Editing a minibinder against an SCP2 domain-containing protein

The target is an SCP2 domain-containing protein from Haliangium ochraceum.

Target sequence: MIPPYTGRTVRPFTVREDDMTTIQRPPSDITPKDFFENWLPAEFERLKGSAAAPPPDLTAQIHLEGEGGDTWQLALRGGQLSVSTEPASAPEIAITQSVEDWRAITVGESGEGLDLTPPEGISIEHWFVNPVIHQTLQNTKGTLRFEIPGFHGRTFAAELSFHGAETPRAVISIDAETVKALRDGSLPAPQALFSGKIQISGDSAFAMQLGMTLMAQIQQ

Starting binder sequence: MSEFERFAAILEELFEELERIEEYFKEKKTEGKEEIRKILKKMKKALEEIRSEIEKSGKDDGENKRLLKKIFVLLFYADFLKRRYLN

Here is the predicted structure of the unmutated complex.
Amino acid sequence: MIPPYTGRTVRPFTVREDDMTTIQRPPSDITPKDFFENWLPAEFERLKGSAAAPPPDLTAQIHLEGEGGDTWQLALRGGQLSVSTEPASAPEIAITQSVEDWRAITVGESGEGLDLTPPEGISIEHWFVNPVIHQTLQNTKGTLRFEIPGFHGRTFAAELSFHGAETPRAVISIDAETVKALRDGSLPAPQALFSGKIQISGDSAFAMQLGMTLMAQIQQ
Amino acid sequence: MSEFERFAAILEELFEELERIEEYFKEKKTEGKEEIRKILKKMKKALEEIRSEIEKSGKDDGENKRLLKKIFVLLFYADFLKRRYLN
């Protein structure tokens, strides 16, 4: 099988034995379309055979704003990932963000500063099969906006809507310096919350139950 | 000392106690879980009483908002520790 991305900078599919069961980074110049329609399905197939169990069923919608953006419908059904740009019914989760911010979490930012890409070595269980995350997604209705002021001279943002529900609604805001401290472990999440470094507006109960559950699973 | 300062000091002490409880569990100790459960229950009751006192004042000012946010964080932290280590 030919690798799914350009051959000019392509590394072999299996670079090191440590990387066979972990999520790999896409090419840094990948377009959103190539990522969602080609790279992601191929990476899913590569990792699927290594997982202890197939992922639970899930529907998601990804809407990216800006040049190169579009709306993609992702469906996990019976261990199979499908991706379409055709209109679909309300997904279990909808994510809206800019192409620029999607790139920051997918391939990274150039230069120095906070890096939002997943840490190297994250297993497929953290991405697809975490039962706490899946149970949370099934039990959540509402909209959560996450913001990082001061992220490379801008505010990084993503909006997550669960089961098409506009309410309850909350915003979690954490400046880039605080996110870096949370990720490197120098600031525990409870201390950040208690000292006000994690700002929550809107429905605070919704935000804290959802955000802390998800952050505890991601930050592990 | 103002009422705000008195409540802020109490909330700080409760936060420090929750940090000690978390550190105890991070050291993988399992003794005394029932005693810790009782401590968390007492903290929740105290936090709810302080919240009630603030709400009875009827003032929606910045100091009271800050205290109510801290109370909410402490209630959440206590519940998080209970669910993670005591359930």

All structures and outcomes here come from computational prediction, and none has been checked by experiment.

Mutant 1. In the starting binder, Phe15 on helix 1 rests against target Pro190, Gln191 and Phe194, and Lys70 on helix 3 also meets Phe194. What do F15W and K70L do together?

Prediction: The pair is severely damaging, and the binder has no reliable placement. Tryptophan may be too bulky here, or the long lysine may be missed.

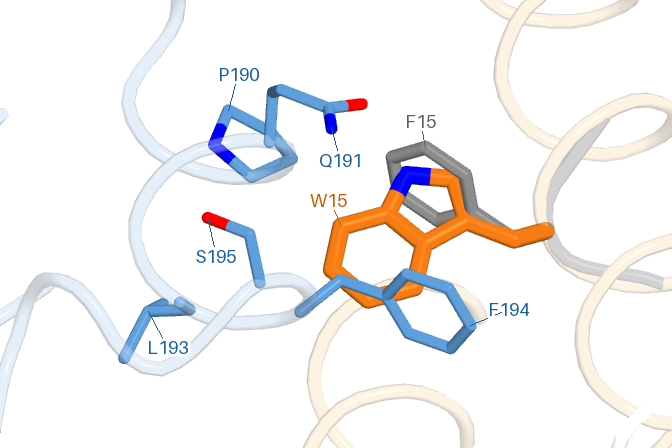
F15W, with the mutant laid onto the earlier pose near target Pro190, Gln191 and Phe194, showing the old side chain in gray, the new in orange and target residues in blue. The close-ups each come from a single predicted structure, whose polar contacts are dashed; the text follows the consensus of the predictions, so the two can differ.

Mutant 2. Binder Glu22 grazes target Pro190, Lys70 lies against Phe194, and Phe76 covers Met208, Gln209 and Met212. How do E22L, K70E and F76Y fare?

Prediction: Computed binding drops steeply, leaving the arrangement uncertain. Reversing the charge at 70 or putting a hydroxyl among methionines could each be costly.

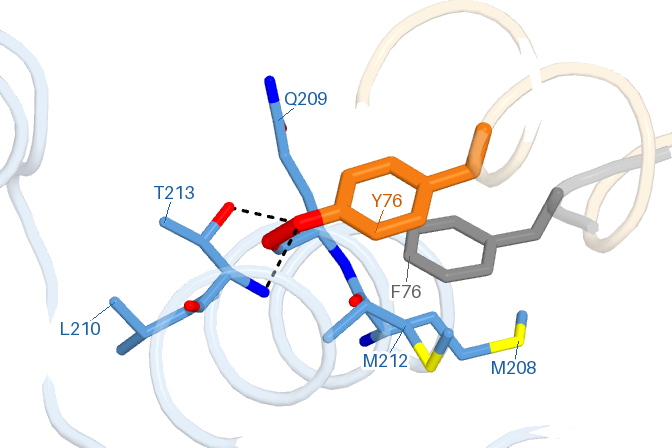
F76Y beside target Met208, Gln209 and Met212.

Mutant 3. What if F76V alone shrinks the binder ring that covers target Met208, Gln209 and Met212?

Prediction: Predicted affinity is lower. Val76 reaches both methionines but loses Gln209, so in this setting the smaller side chain probably covers too little surface.

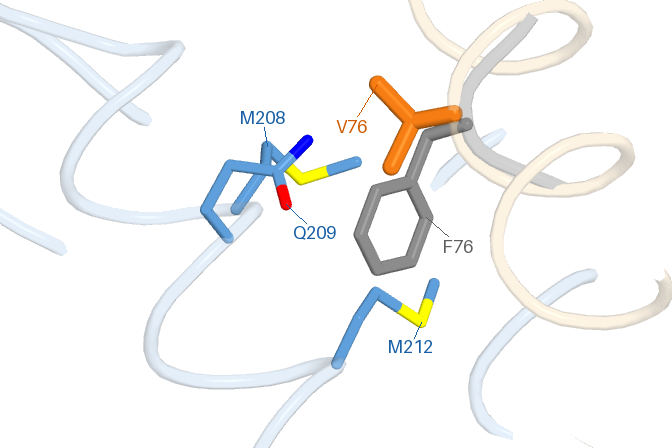
F76V with target Met208, Gln209 and Met212.

Mutant 4. Binder Lys70 and Leu74 both touch target Phe194, while Phe80 has no lasting contact. What follows from K70E, L74W and F80L?

Prediction: Computed binding falls a long way, and no dependable complex emerges. A new negative charge and a large ring both arrive beside Phe194, and either might disturb the fit.

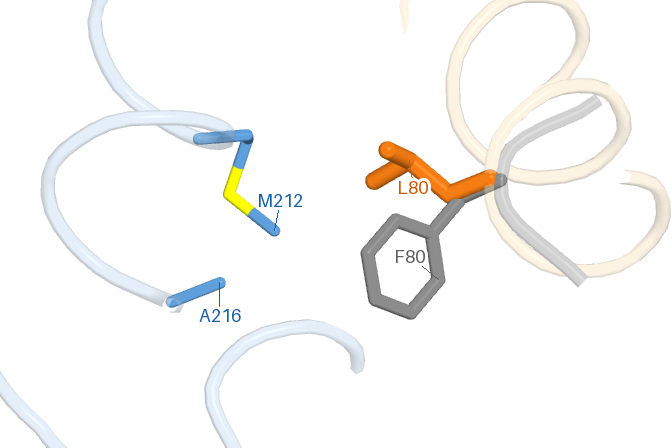
F80L near target Met212 and Ala216, with the mutant laid onto the earlier pose.

Mutant 5. Binder Leu11 just brushes target Phe194, and Phe15 meets Pro190, Gln191 and Phe194. What is the effect of L11I with F15M?

Prediction: The edits are damaging. Ile11 sits more firmly against Phe194 and Met15 keeps the old partners, but the binder shifts position. The contacts alone do not explain the loss.

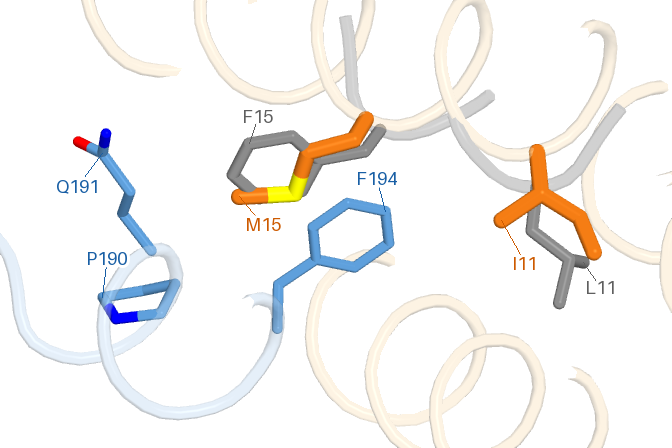
F15M and L11I beside target Pro190, Gln191 and Phe194.

Mutant 6. Binder Leu74 leans on target Phe194. What happens with L74Y alone?

Prediction: Predicted affinity is much lower, and the binder cannot be placed with confidence. This site probably suits a compact aliphatic side chain and lacks room for a ring.

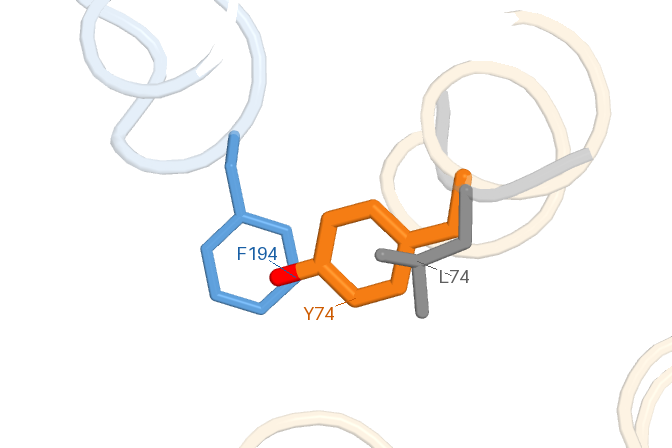
L74Y next to target Phe194, with the mutant laid onto the earlier pose.

Mutant 7. Binder Leu11 lightly touches target Phe194, and Phe72 lies across Ser204, Ala205 and Met208. Where do L11T and F72I lead?

Prediction: Computed binding goes down. Thr11 still only skims Phe194, and Ile72 has no consistent partner. Giving up the ring's contacts with nothing in exchange may contribute.

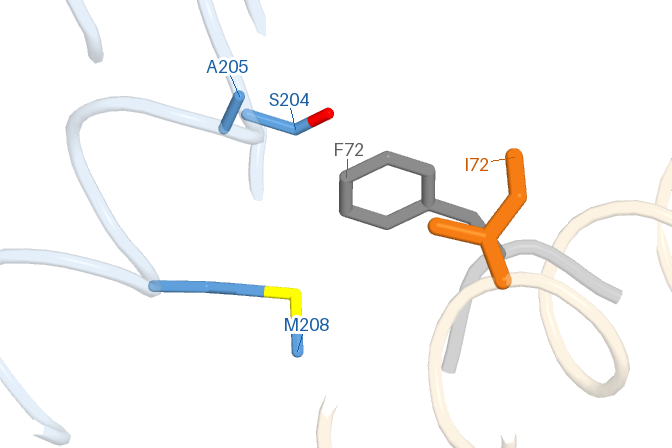
F72I with target Ser204, Ala205 and Met208.

Mutant 8. Binder Lys69 makes glancing contact with target Ile200. How does K69I change things?

Prediction: This edit is damaging. The binder moves, Ile69 grazes Ser204 and Met208, and binder Phe76 loses Met208. The branched side chain seems to gain faint contacts at the expense of a better one.

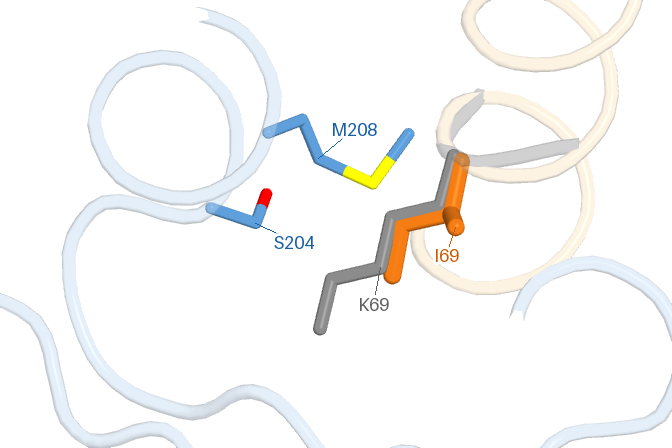
K69I near target Ser204 and Met208, with the old binder laid onto the new pose.

Mutant 9. Binder Phe15 touches target Pro190, Gln191 and Phe194, Phe72 touches Ser204, Ala205 and Met208, and Phe80 has no regular partner. What comes of F15L, F72E and F80V?

Prediction: Predicted affinity is higher, and this becomes the best design so far. Glu72 hydrogen-bonds to Ser204 while keeping Met208. Leu15 retains only Phe194, binder Leu11 now settles against that ring too, and Val80 stays unengaged. A carboxylate suits a serine hydroxyl, and smaller side chains may let the helices seat better, but no single edit can take the credit.

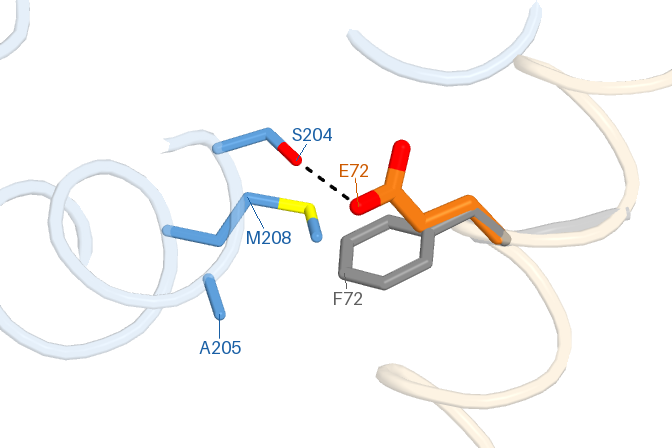
F72E with target Ser204, Ala205 and Met208, with the old binder laid onto the new pose.

Mutant 10. In the best design so far, Ser57 on helix 2 makes no stable target contact, and Phe76 spans target Met208, Gln209 and Met212. What do S57T and F76V bring?

Prediction: The pair is advantageous, and both edits are carried forward. Thr57 remains out of contact, while Val76 keeps all the ring's partners. Binder Val73 gains Met208 and Tyr77 gains Met212, suggesting that helix 3 sits closer. F76V was unfavorable in the starting design, so its effect may depend on the surrounding edits, though Thr57 could also contribute.

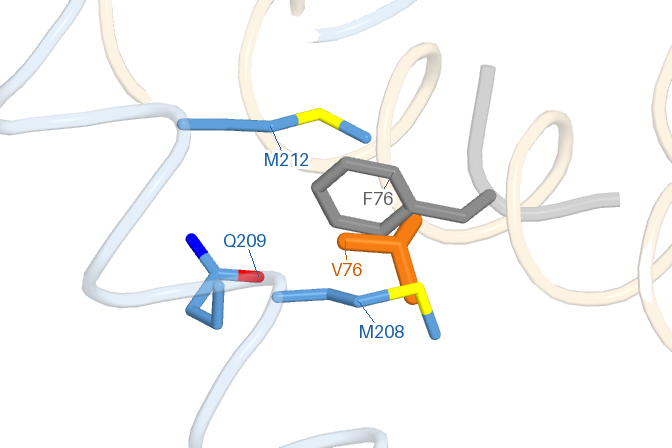
F76V against target Met208, Gln209 and Met212.

Mutant 11. Binder Leu11 and Leu15 now both contact target Phe194, and Glu22 brushes Ala216. What results from L11Y, L15M and E22V?

Prediction: Computed binding goes down sharply, with no trustworthy docking arrangement. Tyrosine may crowd Phe194, although the other edits cannot be cleared.

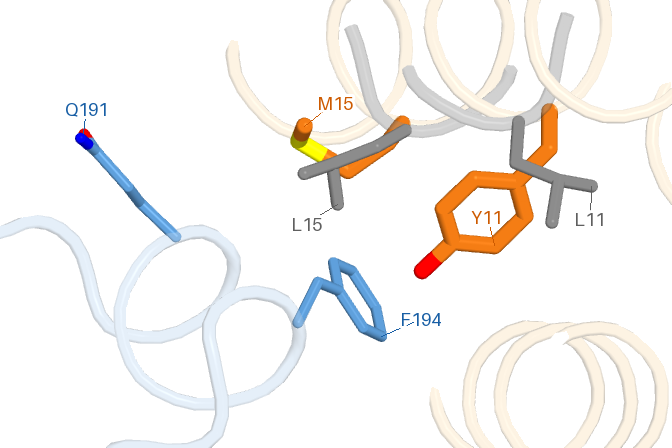
L15M and L11Y near target Gln191 and Phe194.

Mutant 12. Binder Lys70 lies along target Phe194, and Tyr77 touches Pro190 and Met212. How does the design respond to K70A and Y77F?

Prediction: Predicted affinity is far lower, and the binder's position is unresolved. Alanine removes most of a carbon chain that can cover an aromatic ring, and phenylalanine removes a hydroxyl. Either loss could matter.

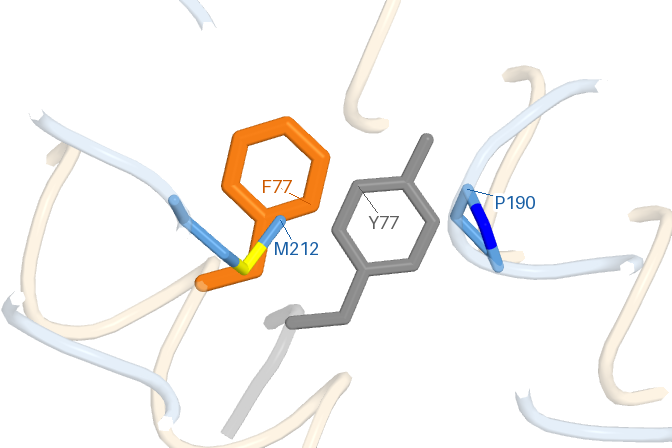
Y77F with target Pro190 and Met212.

Mutant 13. What does L74I do where binder Leu74 meets target Phe194?

Prediction: The edit is tolerated, with essentially no change, and the best design so far keeps Leu74. Isoleucine preserves the Phe194 contact, probably because it matches leucine in size and hydrophobicity, unlike the tyrosine tried earlier.

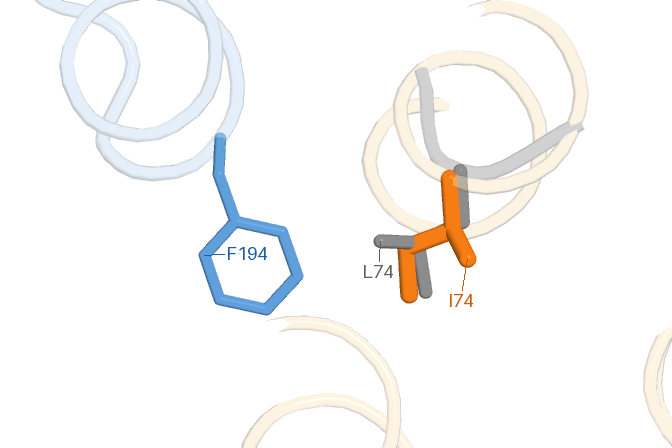
L74I beside target Phe194.

Mutant 14. Binder Glu12 skims target Phe194, Glu72 hydrogen-bonds to Ser204 and touches Met208, and Val73 nestles among Leu193, Phe194 and Met208. What about E12I, E72V and V73L?

Prediction: The combination is strongly damaging. Ile12 engages Phe194 and Leu73 keeps the same partners, but Val72 touches Ala205 and Met208 without the hydrogen bond, and binder Val76 loses Met212. The missing bond, or a longer side chain at 73 propping the helix away, may outweigh the added hydrophobic contact.

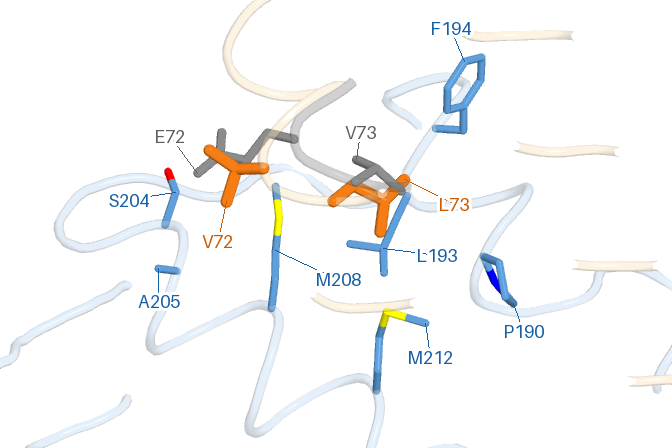
V73L and E72V with target Leu193, Phe194, Ser204, Ala205 and Met208.

Mutant 15. Binder Leu11 and Leu74 touch target Phe194, while Glu72 engages Ser204 and Met208. What happens with L11A, E72I and L74Y?

Prediction: Computed binding is much weaker, and no clear binding mode remains. L74Y was very costly alone in the starting design and may be enough here, though the other edits also remove groups that contacted the target.

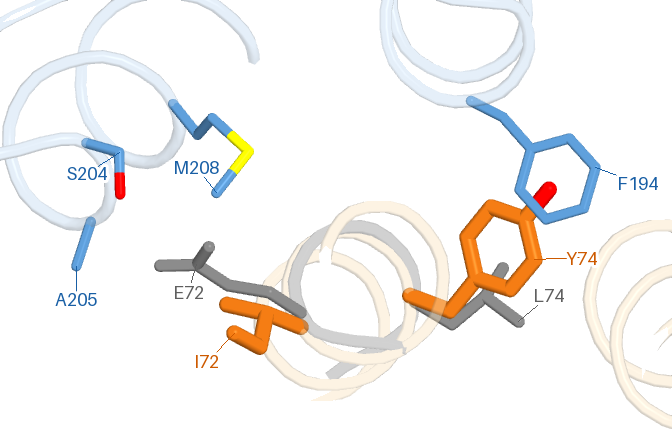
E72I and L74Y near target Phe194, Ser204 and Met208, with the mutant laid onto the earlier pose.

Mutant 16. Binder Lys42 on helix 2 has no persistent target contact, and Glu72 bonds to target Ser204 and lies against Met208. What is the outcome of K42S and E72F?

Prediction: Predicted affinity falls greatly. Phe72 regains its original contacts with Ser204, Ala205 and Met208 but cannot form the hydrogen bond. Since Ser42 also stays off the target, losing glutamate is the likelier cause, though an indirect effect of K42S is possible.

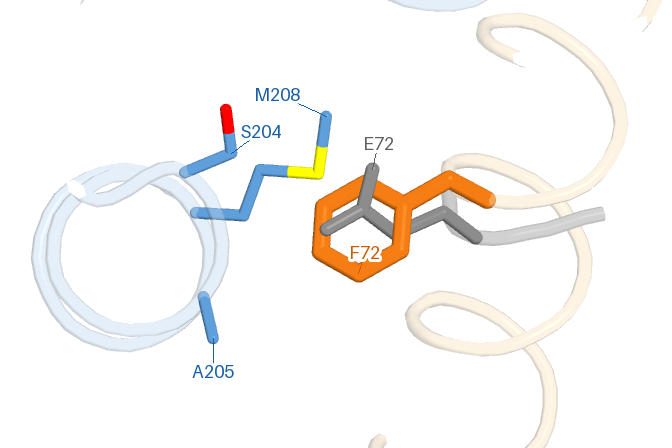
E72F across target Ser204, Ala205 and Met208.

Mutant 17. Binder Val73 sits among target Leu193, Phe194 and Met208. How does V73Y fare?

Prediction: It is highly damaging, and the complex has no convincing geometry. A hydrophobic hollow that fits valine probably cannot hold a large ring with a polar tip.

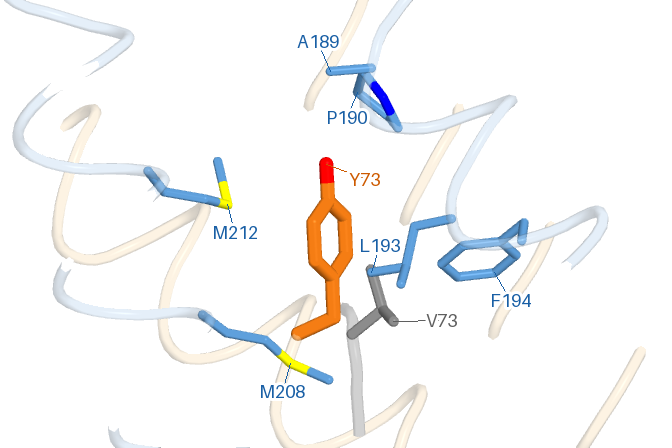
V73Y among target Pro190, Leu193, Phe194, Met208 and Met212.

Mutant 18. Binder Arg84 on helix 3 lightly touches target Ala216, Gln217 and Gln220. What does R84L do?

Prediction: Computed binding goes up, and the edit is kept. Leu84 makes only light contact with Val132, Thr213, Ala216 and Gln217, but neighboring binder Arg83 gains a hydrogen bond to Thr213. A shorter, uncharged side chain may suit this partly nonpolar patch and let Arg83 approach.

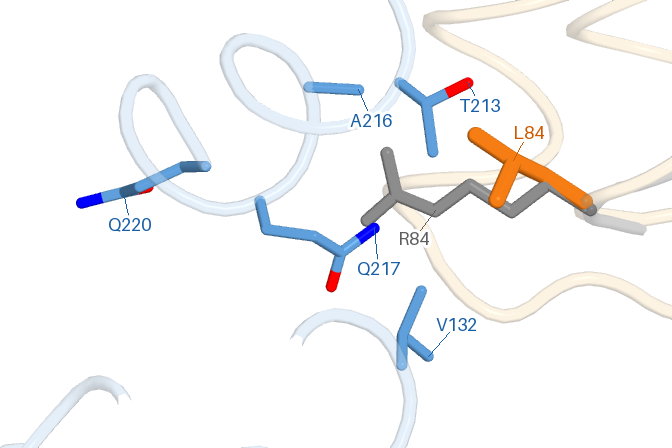
R84L near target Val132, Thr213, Ala216, Gln217 and Gln220.

Mutant 18 is the best design overall, carrying F15L, S57T, F72E, F76V, F80V and R84L. Its interface is modelled with confidence, and its predicted affinity is far higher than that of the starting binder.

Final binder sequence: MSEFERFAAILEELLEELERIEEYFKEKKTEGKEEIRKILKKMKKALEEIRSEIEKTGKDDGENKRLLKKIEVLLVYADVLKRLYLN

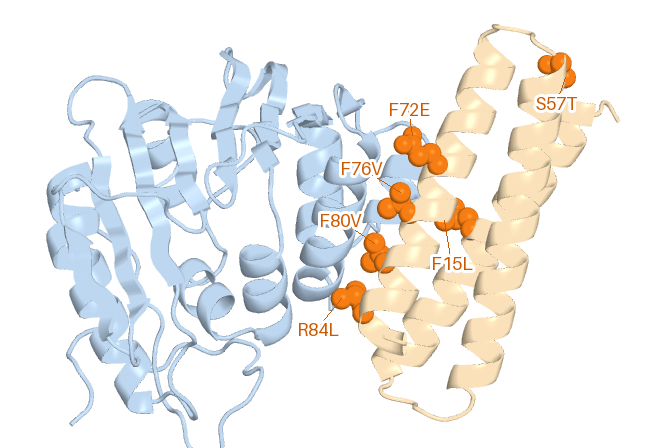
The whole final complex, with the target in pale blue, the binder in pale orange and side chains that differ from the start as orange spheres.

The predictions favor a binder that surrounds target Phe194 with aliphatic surface. In the final design this comes from Leu11, Leu15, Val73 and Leu74, with Glu12 and Lys70 also lying against the ring. Position 73 appears to need a small hydrophobic side chain, which also reaches target Leu193 and Met208, and position 74 accepts leucine or isoleucine.

Along the target helix from Ser204 to Gln217, the predictions favor compact hydrophobic residues flanked by hydrogen bonds. Binder Val76 and Val80 meet Gln209 and Met212, Val76 also meets Met208, and Tyr77 links Pro190 with Met212. Binder Glu72 bonds to Ser204 at one end and Arg83 to Thr213 at the other, with leucine preferred to arginine at 84. Valine at 76 appears in an improved design only alongside other edits.

The clearest things to avoid are tyrosine at binder position 73 or 74 and isoleucine at 69. Every mutant that replaces Lys70 or Glu72 also has much lower predicted affinity, so both are worth keeping, although those replacements always came with other edits.